Side-chain replacements in a nanobody modelled against 3-phosphoglycerate kinase

The target is a gammaproteobacterial sequence annotated as 3-phosphoglycerate kinase, possibly a single domain of it. The site consists mostly of strands, with some adjoining loop residues, and mixes hydrophobic and charged side chains.

Target sequence: MKLWSWLMLLIFTSCANTYGDFLPIDLDGNYRDVGIRVDASYIGNLAAIELENTSNDLLDCKGVFHSGPEQDVIRRVVLAPGSETLLSAKFFRHVIRLKININCEVSS

Starting nanobody sequence: DVQLQESGGGSVQAGGSLTLSCTASGLDPSGYITGWYRQAPGKERELIATIFRIGLKEYKDSVQGRFIITRDNTGDNTKSTVTLQMNRLKPEDTAVYYCNTLDTRRQKQTWGQGTRVTVSS

Structure prediction before any mutation:
């Protein structure tokens, strides 16, 4: 076991008494050029991304959830202007490091 | 900071019902998730019910159909009461139950102190 790994655990426990910092979510994809607000999270074995269409266009979104060695989970949604939704994935194991590839484009 | 207070635990016979309550204050209304965990003696703490900010609910299979998570947002946007209605209780449901709130923007969890539920046969 590497000494660095042990120090990382101690830093998390001592620095995160009230404010727990978990590993950052790796959120990528082509969504920043359309009017969409995204908010990714995970809890236990659940991963989620909240989507809010802040544009006047119909948006077609695809999310690909990746967690460890498990098979990726694909979700799709079409969002009306001003609407919000949540895409979620339930994995078999605890999510430790989450990657989400999210792509949104104008549908009409 | 988020503050959580749980209540509603106790003893009940198998087949009975209990309602747990979790009052949260200091919530960031832009992004949070509330969950109920439980820990039986000698077992790891497990997530059993989740309610997302927009109202979507998820349950562990072992409680699906028997437990109902709900949220009451009356009064204050920074305060919320989340309940867990537990029906058709079994001795296997005996555990300490914990409320948890995750601030999704900061990835920061807050835990309640726990409330004990005992289900006798």
């Amino acid at each position: 076991m590497k000494l660095w790994s042990w120090l990382m655990l101690l830093i998390f426990t001592s620095c995160a008494n009230t404010y727990g910092d978990f590993l950052p979510i790796d959120l990528d994809g082509n969504y920043r050029d359309v009017g969409i607000r995204v908010d990714a999270s995970y809890i236990g074995n659940l991963a989620a991304i909240e989507l809010e269409n802040t544009s006047n266009d119909l948006l077609d979104c695809k999310g690909v959830f990746h967690s460890g060695p498990e098979q990726d989970v694909i979700r799709r949604v079409v969002l009306a202007p001003g609407s919000e939704t949540l895409l979620s994935a339930k994995f078999f194991r605890h999510v430790i490091r989450l990657k989400i590839n999210i792509n949104c484009e104008v549908s009409s | 900071d988020v503050q959580l207070q749980e209540s509603g635990g106790g003893s009940v016979q198998a087949g009975g019902s209990l309602t747990l309550s979790c009052t949260a204050s200091g919530l960031d209304p832009s992004g949070y998730i509330t969950g109920w965990y439980r820990q039986a003696p000698g077992k790891e703490r497990e997530l059993i019910a989740t309610i997302f900010r927009i109202g979507l609910k998820e349950y562990k299979d072992s409680v699906q159909g028997r437990f109902i998570i709900t949220r009451d947002n009356t009064g204050d946007n920074t305060k919320s009461t989340v309940t867990l209605q537990m029906n058709r209780l079994k001795p296997e449901d005996t555990a300490v139950y914990y409320c948890n709130t995750l601030d999704t923007r900061r990835q920061k969890q807050t835990w309640g102190q726990g409330t004990r539920v005992t289900v006798s046969s």

Every structure and every change in binding described here is computed by a prediction model, not measured. Numbering is sequential along each chain and follows no antibody scheme. Each step makes one or more replacements in the incumbent, the best nanobody so far, and is judged against it.

In the starting model, the nanobody's CDR2 loop lies against target Leu46, Ala48 and Leu86 and forms salt bridges to target Glu50, Glu84 and Lys90. CDR1 and the framework meet target Ile43, while CDR3 reaches target Phe22, Asp39 and Ser41.

The first step combines Gly31Gln in CDR1, Phe52Tyr in CDR2 and Thr104Gly in CDR3, and predicted binding is reduced. Gln31 hydrogen bonds to target Arg37 and Tyr52 adds contact with target Glu50, but Gly104 lacks the threonine's hydrogen bond to target Asp39. The pose shifts, breaking the salt bridge from binder Glu58 to target Lys90. The starting design remains the incumbent.

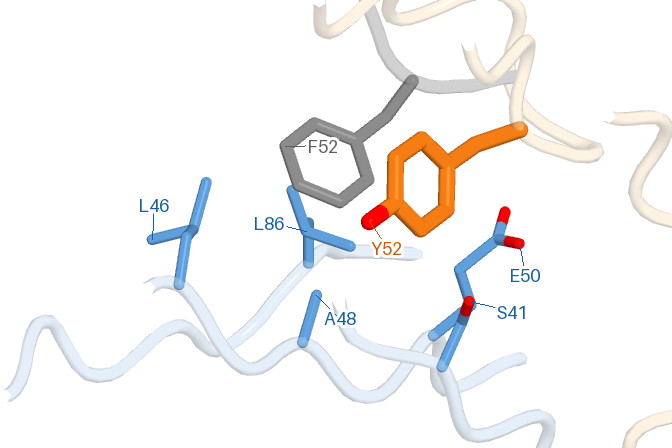
Phe52Tyr near target Leu46, Ala48, Glu50 and Leu86, with the old side chain in gray, the new one in orange and target residues in blue. Each close-up shows one of several predicted models, with close polar atoms joined by dashes; the description keeps to bonds found in a majority of the models.

Phe52Tyr is next paired with Arg105Ile and Lys108Gly in CDR3, and the modelled interface deteriorates sharply. No reliable pose emerges. Phe52 had rested on target Ala48 and Leu86, where an added hydroxyl may fit poorly, but the CDR3 replacements could equally be responsible.

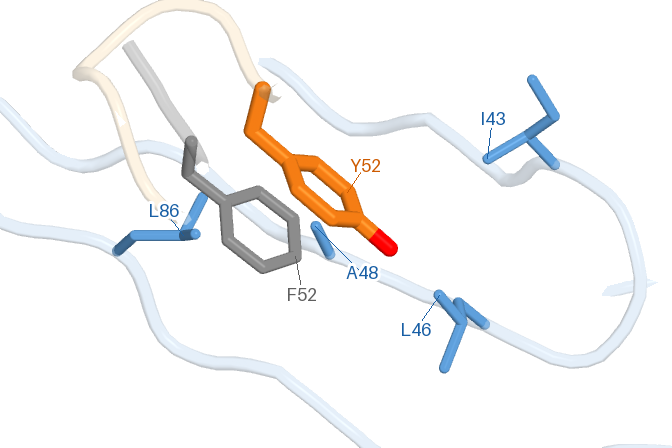
Phe52Tyr with target Ile43, Leu46, Ala48 and Leu86.

Asp103His leaves predicted binding essentially unchanged. Neither side chain makes lasting contact with the target from this CDR3 position, which probably explains the tolerance. The replacement is not retained.

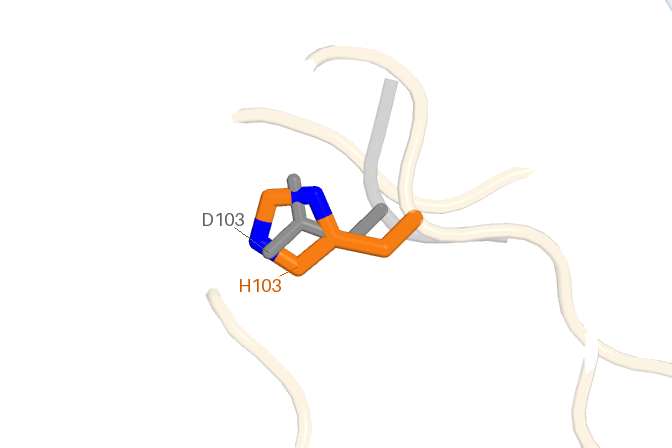
Asp103His, with no target residue near enough to draw.

With Arg53Asp, Leu102Ile and Gln109Val, the nanobody is much less likely to bind, by the model. Its placement becomes uncertain. Arg53 in CDR2 had formed salt bridges with target Glu50 and Glu84, which an aspartate would be expected to repel. In CDR3, Leu102 had only grazed the target and Gln109 had lain against target Phe22; their contributions cannot be separated.

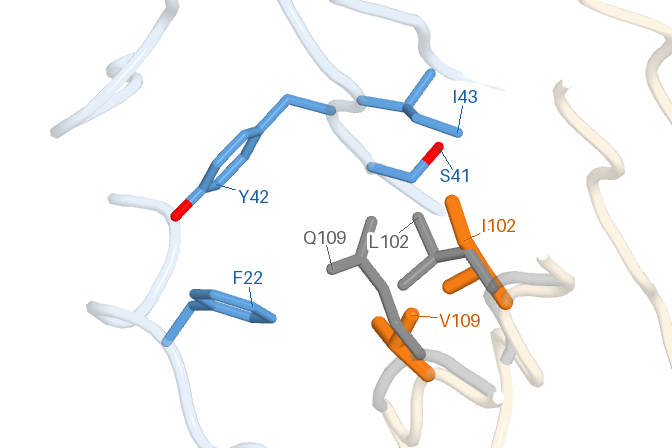
Gln109Val and Leu102Ile, overlaid on the incumbent's pose, with target Phe22, Ser41, Tyr42 and Ile43.

Ile33Val in CDR1 has no appreciable effect on predicted affinity. Valine is one carbon smaller but still reaches target Ile43, so either branched hydrophobic residue appears adequate here. The incumbent stands.

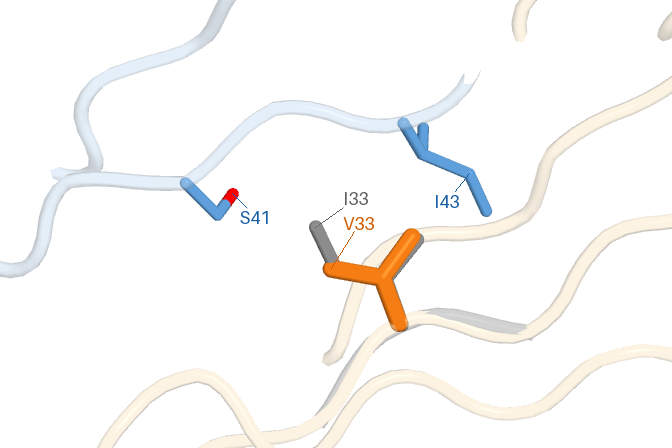
Ile33Val beside target Ser41 and Ile43, with the earlier binder overlaid on the new pose.

Thr50Ser, Glu58Thr, Thr104His and Gln107Tyr together leave the modelled interface about as good as before. Binder Ser50 contacts target Ile43 in place of Leu46, His104 preserves the hydrogen bond to target Asp39, and Tyr107 extends from target Phe22 to Pro24. Thr58 keeps contact with target Leu46 but loses the salt bridge to Lys90, suggesting that this bridge is dispensable or offset. None is adopted.

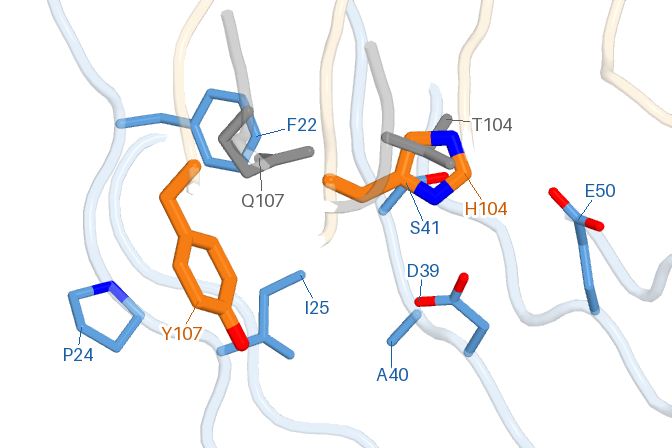
Thr104His and Gln107Tyr with target Phe22, Pro24, Asp39 and Ser41.

The combination of Thr50Tyr, Arg106Trp and Lys108Gln is predicted to destabilize the complex. The model cannot place this variant reliably. Of the original residues, only binder Thr50 had steady contact, with target Leu46, so crowding by the larger tyrosine is a plausible but unproven cause.

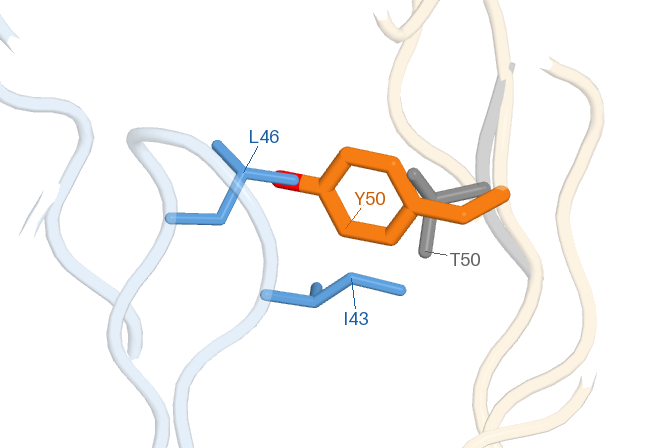
Thr50Tyr, overlaid on the incumbent's pose, near target Ile43 and Leu46.

Predicted affinity decreases steeply with Phe52Met, Thr104Tyr and Gln107Asn. These alter the ring on target Ala48 and Leu86, the hydrogen bond to target Asp39 and a contact with target Phe22 all at once. Without a dependable pose, the loss cannot be assigned among them.

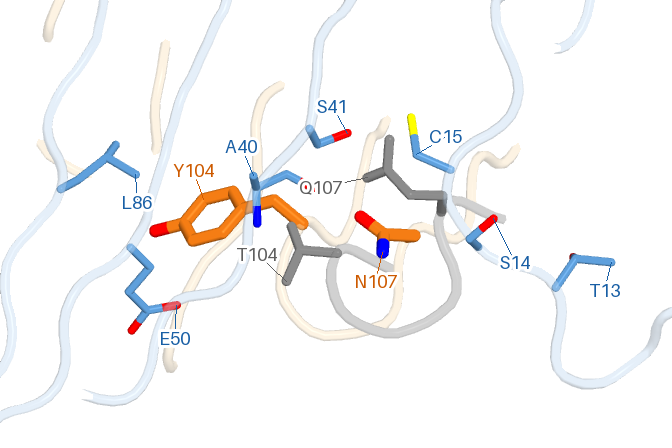
Thr104Tyr and Gln107Asn with target residues including Ala40, Ser41 and Glu50.

Arg53Glu alone greatly reduces predicted binding. The pose is no longer well defined, and this time the charge reversal is isolated. Although the arginine sits near the like charge of target Arg37, its pairing with target Glu50 and Glu84 seems to matter more, and a glutamate would oppose both.

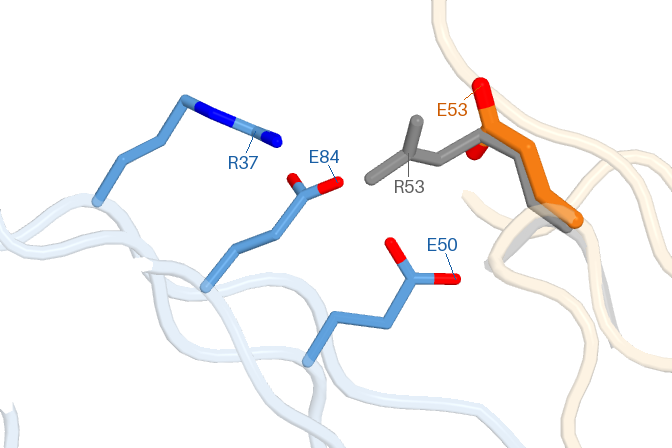
Arg53Glu, overlaid on the incumbent's pose, with target Arg37, Glu50 and Glu84.

Tyr59Gln in CDR2 makes the nanobody less likely to bind, by the model, and leaves its position uncertain. Tyr59 had hydrogen bonded to target Lys90 through its backbone, which glutamine could also do, so the contacts do not explain the result.

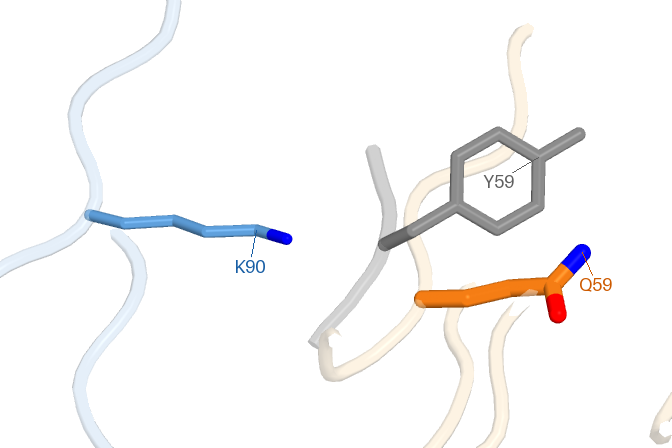
Tyr59Gln near target Lys90.

Under Phe52Glu, the modelled interface deteriorates severely. No convincing pose remains. The replacement swaps a ring lying on target Ala48 and Leu86 for a carboxylate, probably sacrificing hydrophobic packing while putting a charge on a nonpolar surface.

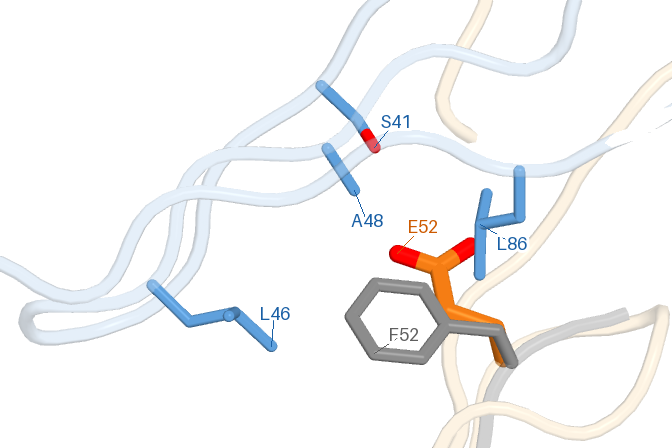
Phe52Glu with target Ser41, Leu46, Ala48 and Leu86.

Ile54Leu, Thr104Val and Gln107Arg are introduced together, and predicted binding is improved. The pose shifts: position 54 in CDR2 leaves target Glu84, Thr85 and Leu86 for target Glu50, which it contacts and hydrogen bonds through its backbone. Binder Arg53 trades its glutamate partners for target Asp39, and Phe52 gains target Leu46 and Glu50.

In CDR3, Val104 makes no steady contact, while Arg107 forms backbone hydrogen bonds with target Asp21 and Phe22 and also rests on target Pro24. This step does not show which replacement drives the gain, and all three enter the incumbent.

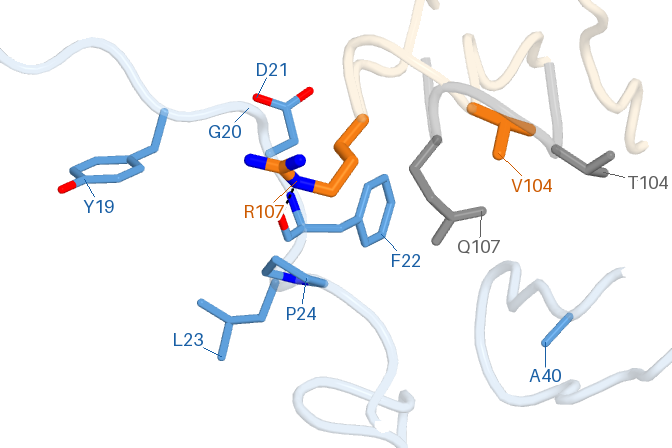
Gln107Arg and Thr104Val with target Asp21, Phe22, Pro24 and Ala40.

Glu58Phe is predicted to stabilize the complex. The glutamate had touched target Leu46, hydrogen bonded to target Ser88 and paired with target Lys90. The phenylalanine instead spans target Leu46, Leu86 and Ser88, and binder Leu56 gains a backbone hydrogen bond to target Glu50. Covering the two leucines apparently outweighs the lost polar contacts, which include those from binder Tyr59 and Asp61 to Lys90. Phe58 is carried forward.

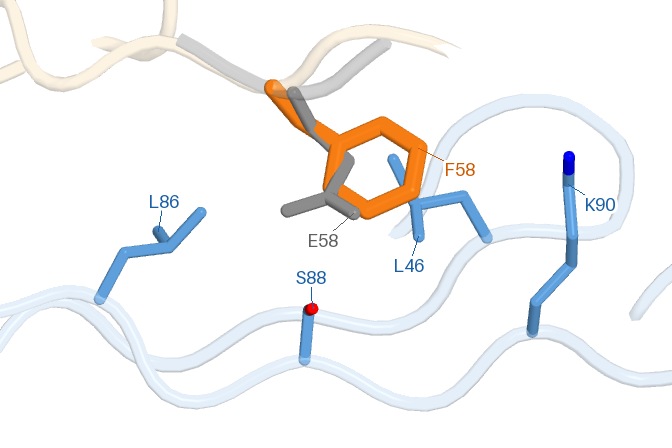
Glu58Phe with target Leu46, Leu86, Ser88 and Lys90.

With Tyr32Asn, Ile33Val, Leu102Phe and Lys108Glu, predicted affinity increases substantially. Leu102 had only brushed target Tyr42, whereas Phe102 lies against both Tyr42 and Ile43. Val33 also settles on target Ile43, and binder Val104 now reaches target Ile25, although Arg107 loosens its hold on target Phe22. Asn32 and Glu108 have no steady contacts. Better hydrophobic coverage is a reasonable explanation, but no single replacement is isolated. All four join the incumbent.

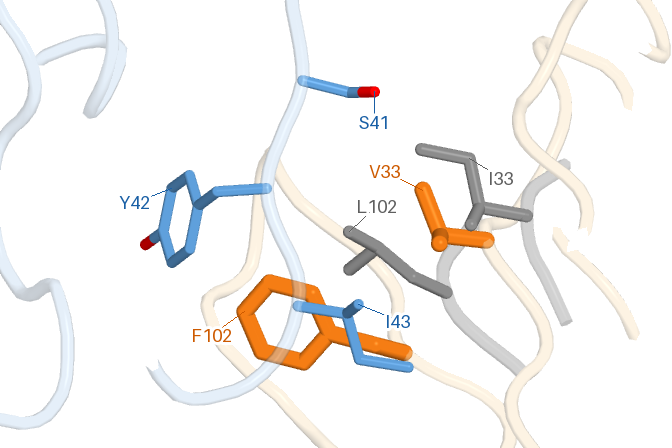
Leu102Phe and Ile33Val with target Ser41, Tyr42 and Ile43.

Leu54Ile, Phe58Tyr and Phe102Leu together strongly reduce predicted binding. Ile54 keeps target Glu50 but loses the contacts that Leu54 now makes with target Arg37 and Asp39. Tyr58 hydrogen bonds to target Lys90 while giving up Leu86 and Ser88, and Leu102 meets target Phe22 in place of Tyr42 and Ile43. Any of these packing losses could contribute, and the incumbent is kept.

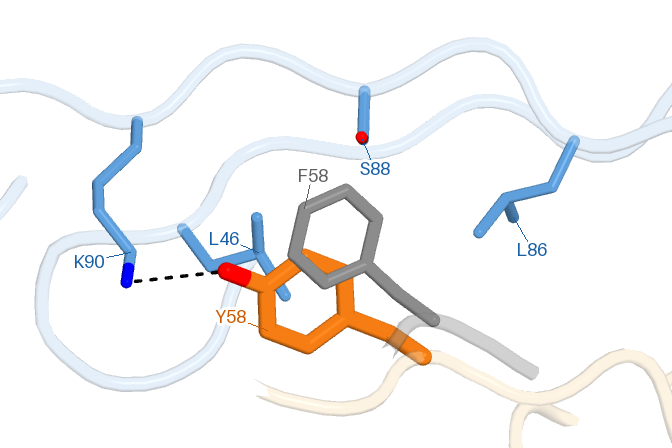
Phe58Tyr with target Leu46, Leu86, Ser88 and Lys90.

The set Arg53Lys, Leu56Ile, Asn100Gln and Phe102Tyr is predicted to destabilize the complex markedly. Lys53 preserves the salt bridge to target Asp39, and Gln100 in CDR3 gains contact with target Ile43. In a shifted pose, however, Ile56 loses target Glu50 and Glu84, and Tyr102 leaves target Tyr42 and Ile43 for Phe22. The contacts point more toward these last two replacements, though neither is tested alone.

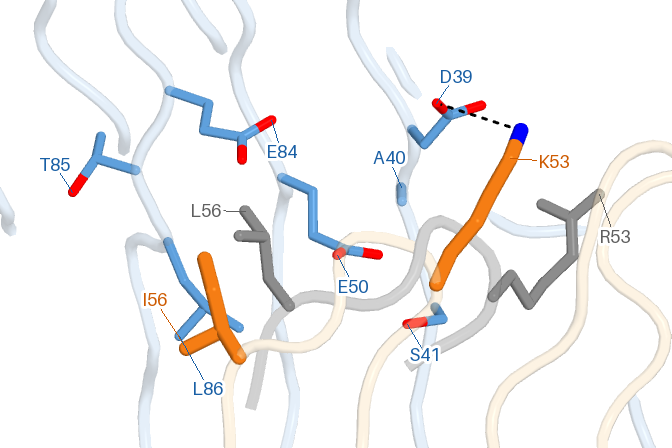
Leu56Ile and Arg53Lys with target Asp39, Glu50, Glu84, Thr85 and Leu86.

Phe52Pro, Phe58Met and Phe102Gly make binding far less likely, by the model. No trustworthy pose is found. The step removes the rings covering target Leu46, Ala48 and Leu86 as well as the one on target Tyr42 and Ile43, and proline and glycine may also disturb the loop backbones.

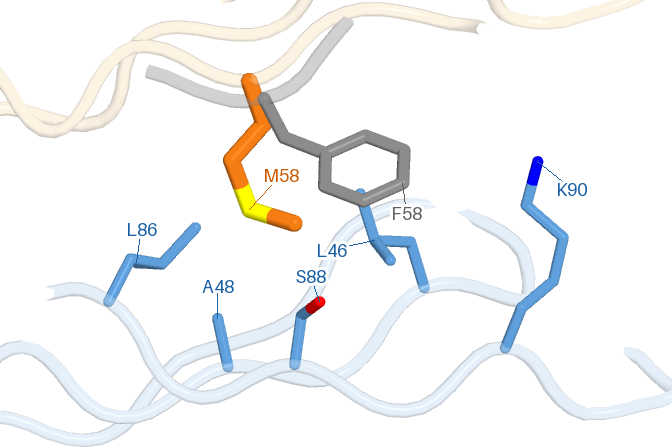
Phe58Met, overlaid on the incumbent's pose, with target Leu46, Leu86, Ser88 and Lys90.

After Val33Ile, Thr34Ser and Arg105Tyr, the modelled interface deteriorates greatly. Ile33 still contacts target Ile43, and Ser34 and Tyr105 lose only glancing contacts, so the local changes explain little. The effect may be indirect, since binder Phe58 loses target Leu86 and Ser88, and Phe102 loses target Tyr42.

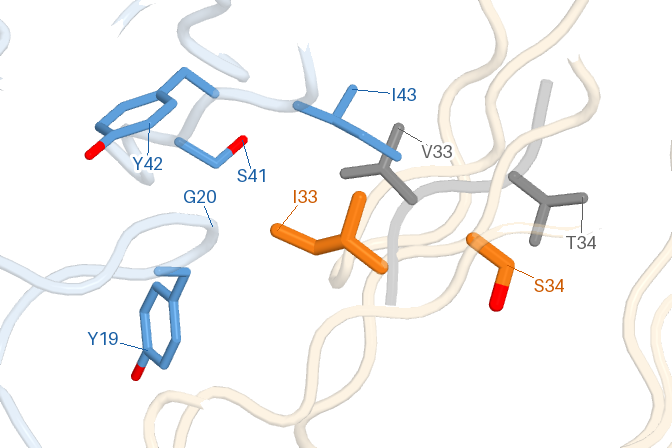
Val33Ile and Thr34Ser with target Ser41, Tyr42 and Ile43.

Leu54Ile by itself causes a large decrease in predicted affinity. The isoleucine keeps its backbone hydrogen bond to target Glu50 but moves from target Arg37 and Asp39 to Glu84, Thr85 and Leu86, its neighbours in the starting design. As the pose shifts, binder Gly55 and Leu56 lose their backbone hydrogen bonds to Glu50. Branching next to the backbone may suit this loop arrangement poorly, and this replacement could account for much of the earlier loss with Phe58Tyr and Phe102Leu.

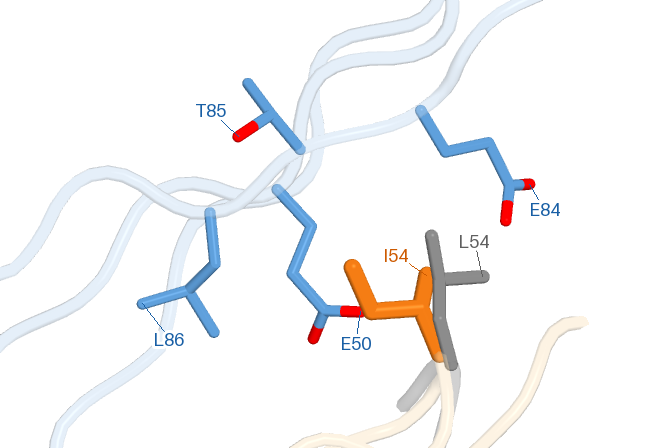
Leu54Ile with target Glu50, Glu84, Thr85 and Leu86, the earlier binder overlaid on the new pose.

The best design overall carries Tyr32Asn, Ile33Val, Ile54Leu, Glu58Phe, Leu102Phe, Thr104Val, Gln107Arg and Lys108Glu. Its predicted binding is greatly improved over the start, and its interface is modelled with confidence.

Final nanobody sequence: DVQLQESGGGSVQAGGSLTLSCTASGLDPSGNVTGWYRQAPGKERELIATIFRLGLKFYKDSVQGRFIITRDNTGDNTKSTVTLQMNRLKPEDTAVYYCNTFDVRRREQTWGQGTRVTVSS

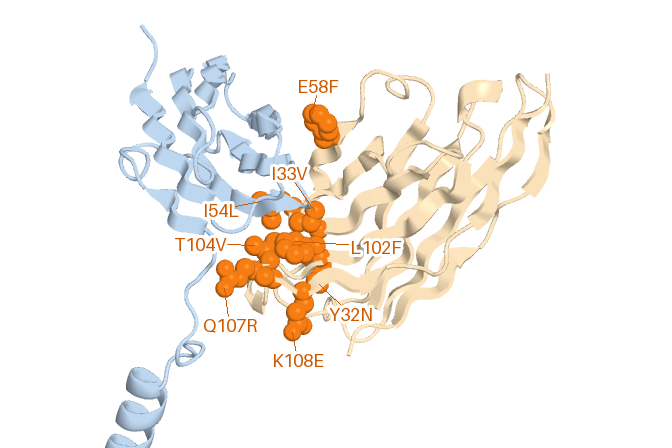
The final complex, with the target in pale blue, the nanobody in pale orange and side chains that differ from the start as orange spheres.

For this target, the predictions favor an interface built around CDR2. Binder Phe52 and Phe58 cover the hydrophobic patch of target Leu46, Ala48 and Leu86, and a ring at position 58 does better than a salt bridge to target Lys90. Binder position 53 is best kept positive, with arginine pairing with target Asp39. Leucine is favored at position 54, where it accompanies backbone hydrogen bonds from binder residues 53 to 56 to target Glu50.

A second hydrophobic group is supported only by combined replacements: binder Phe102 on target Tyr42 and Ile43, Val33 on target Ile43, and Val104 on target Ile25, Ser41 and Tyr42. Binder Arg107 adds contact with target Pro24.

The predictions argue most directly against glutamate at binder positions 52 and 53, isoleucine at 54 in the final arrangement and, in the starting pose, glutamine at 59. Tyrosine in place of the interface phenylalanines and isoleucine at 56 are also doubtful, although each appears only alongside other replacements.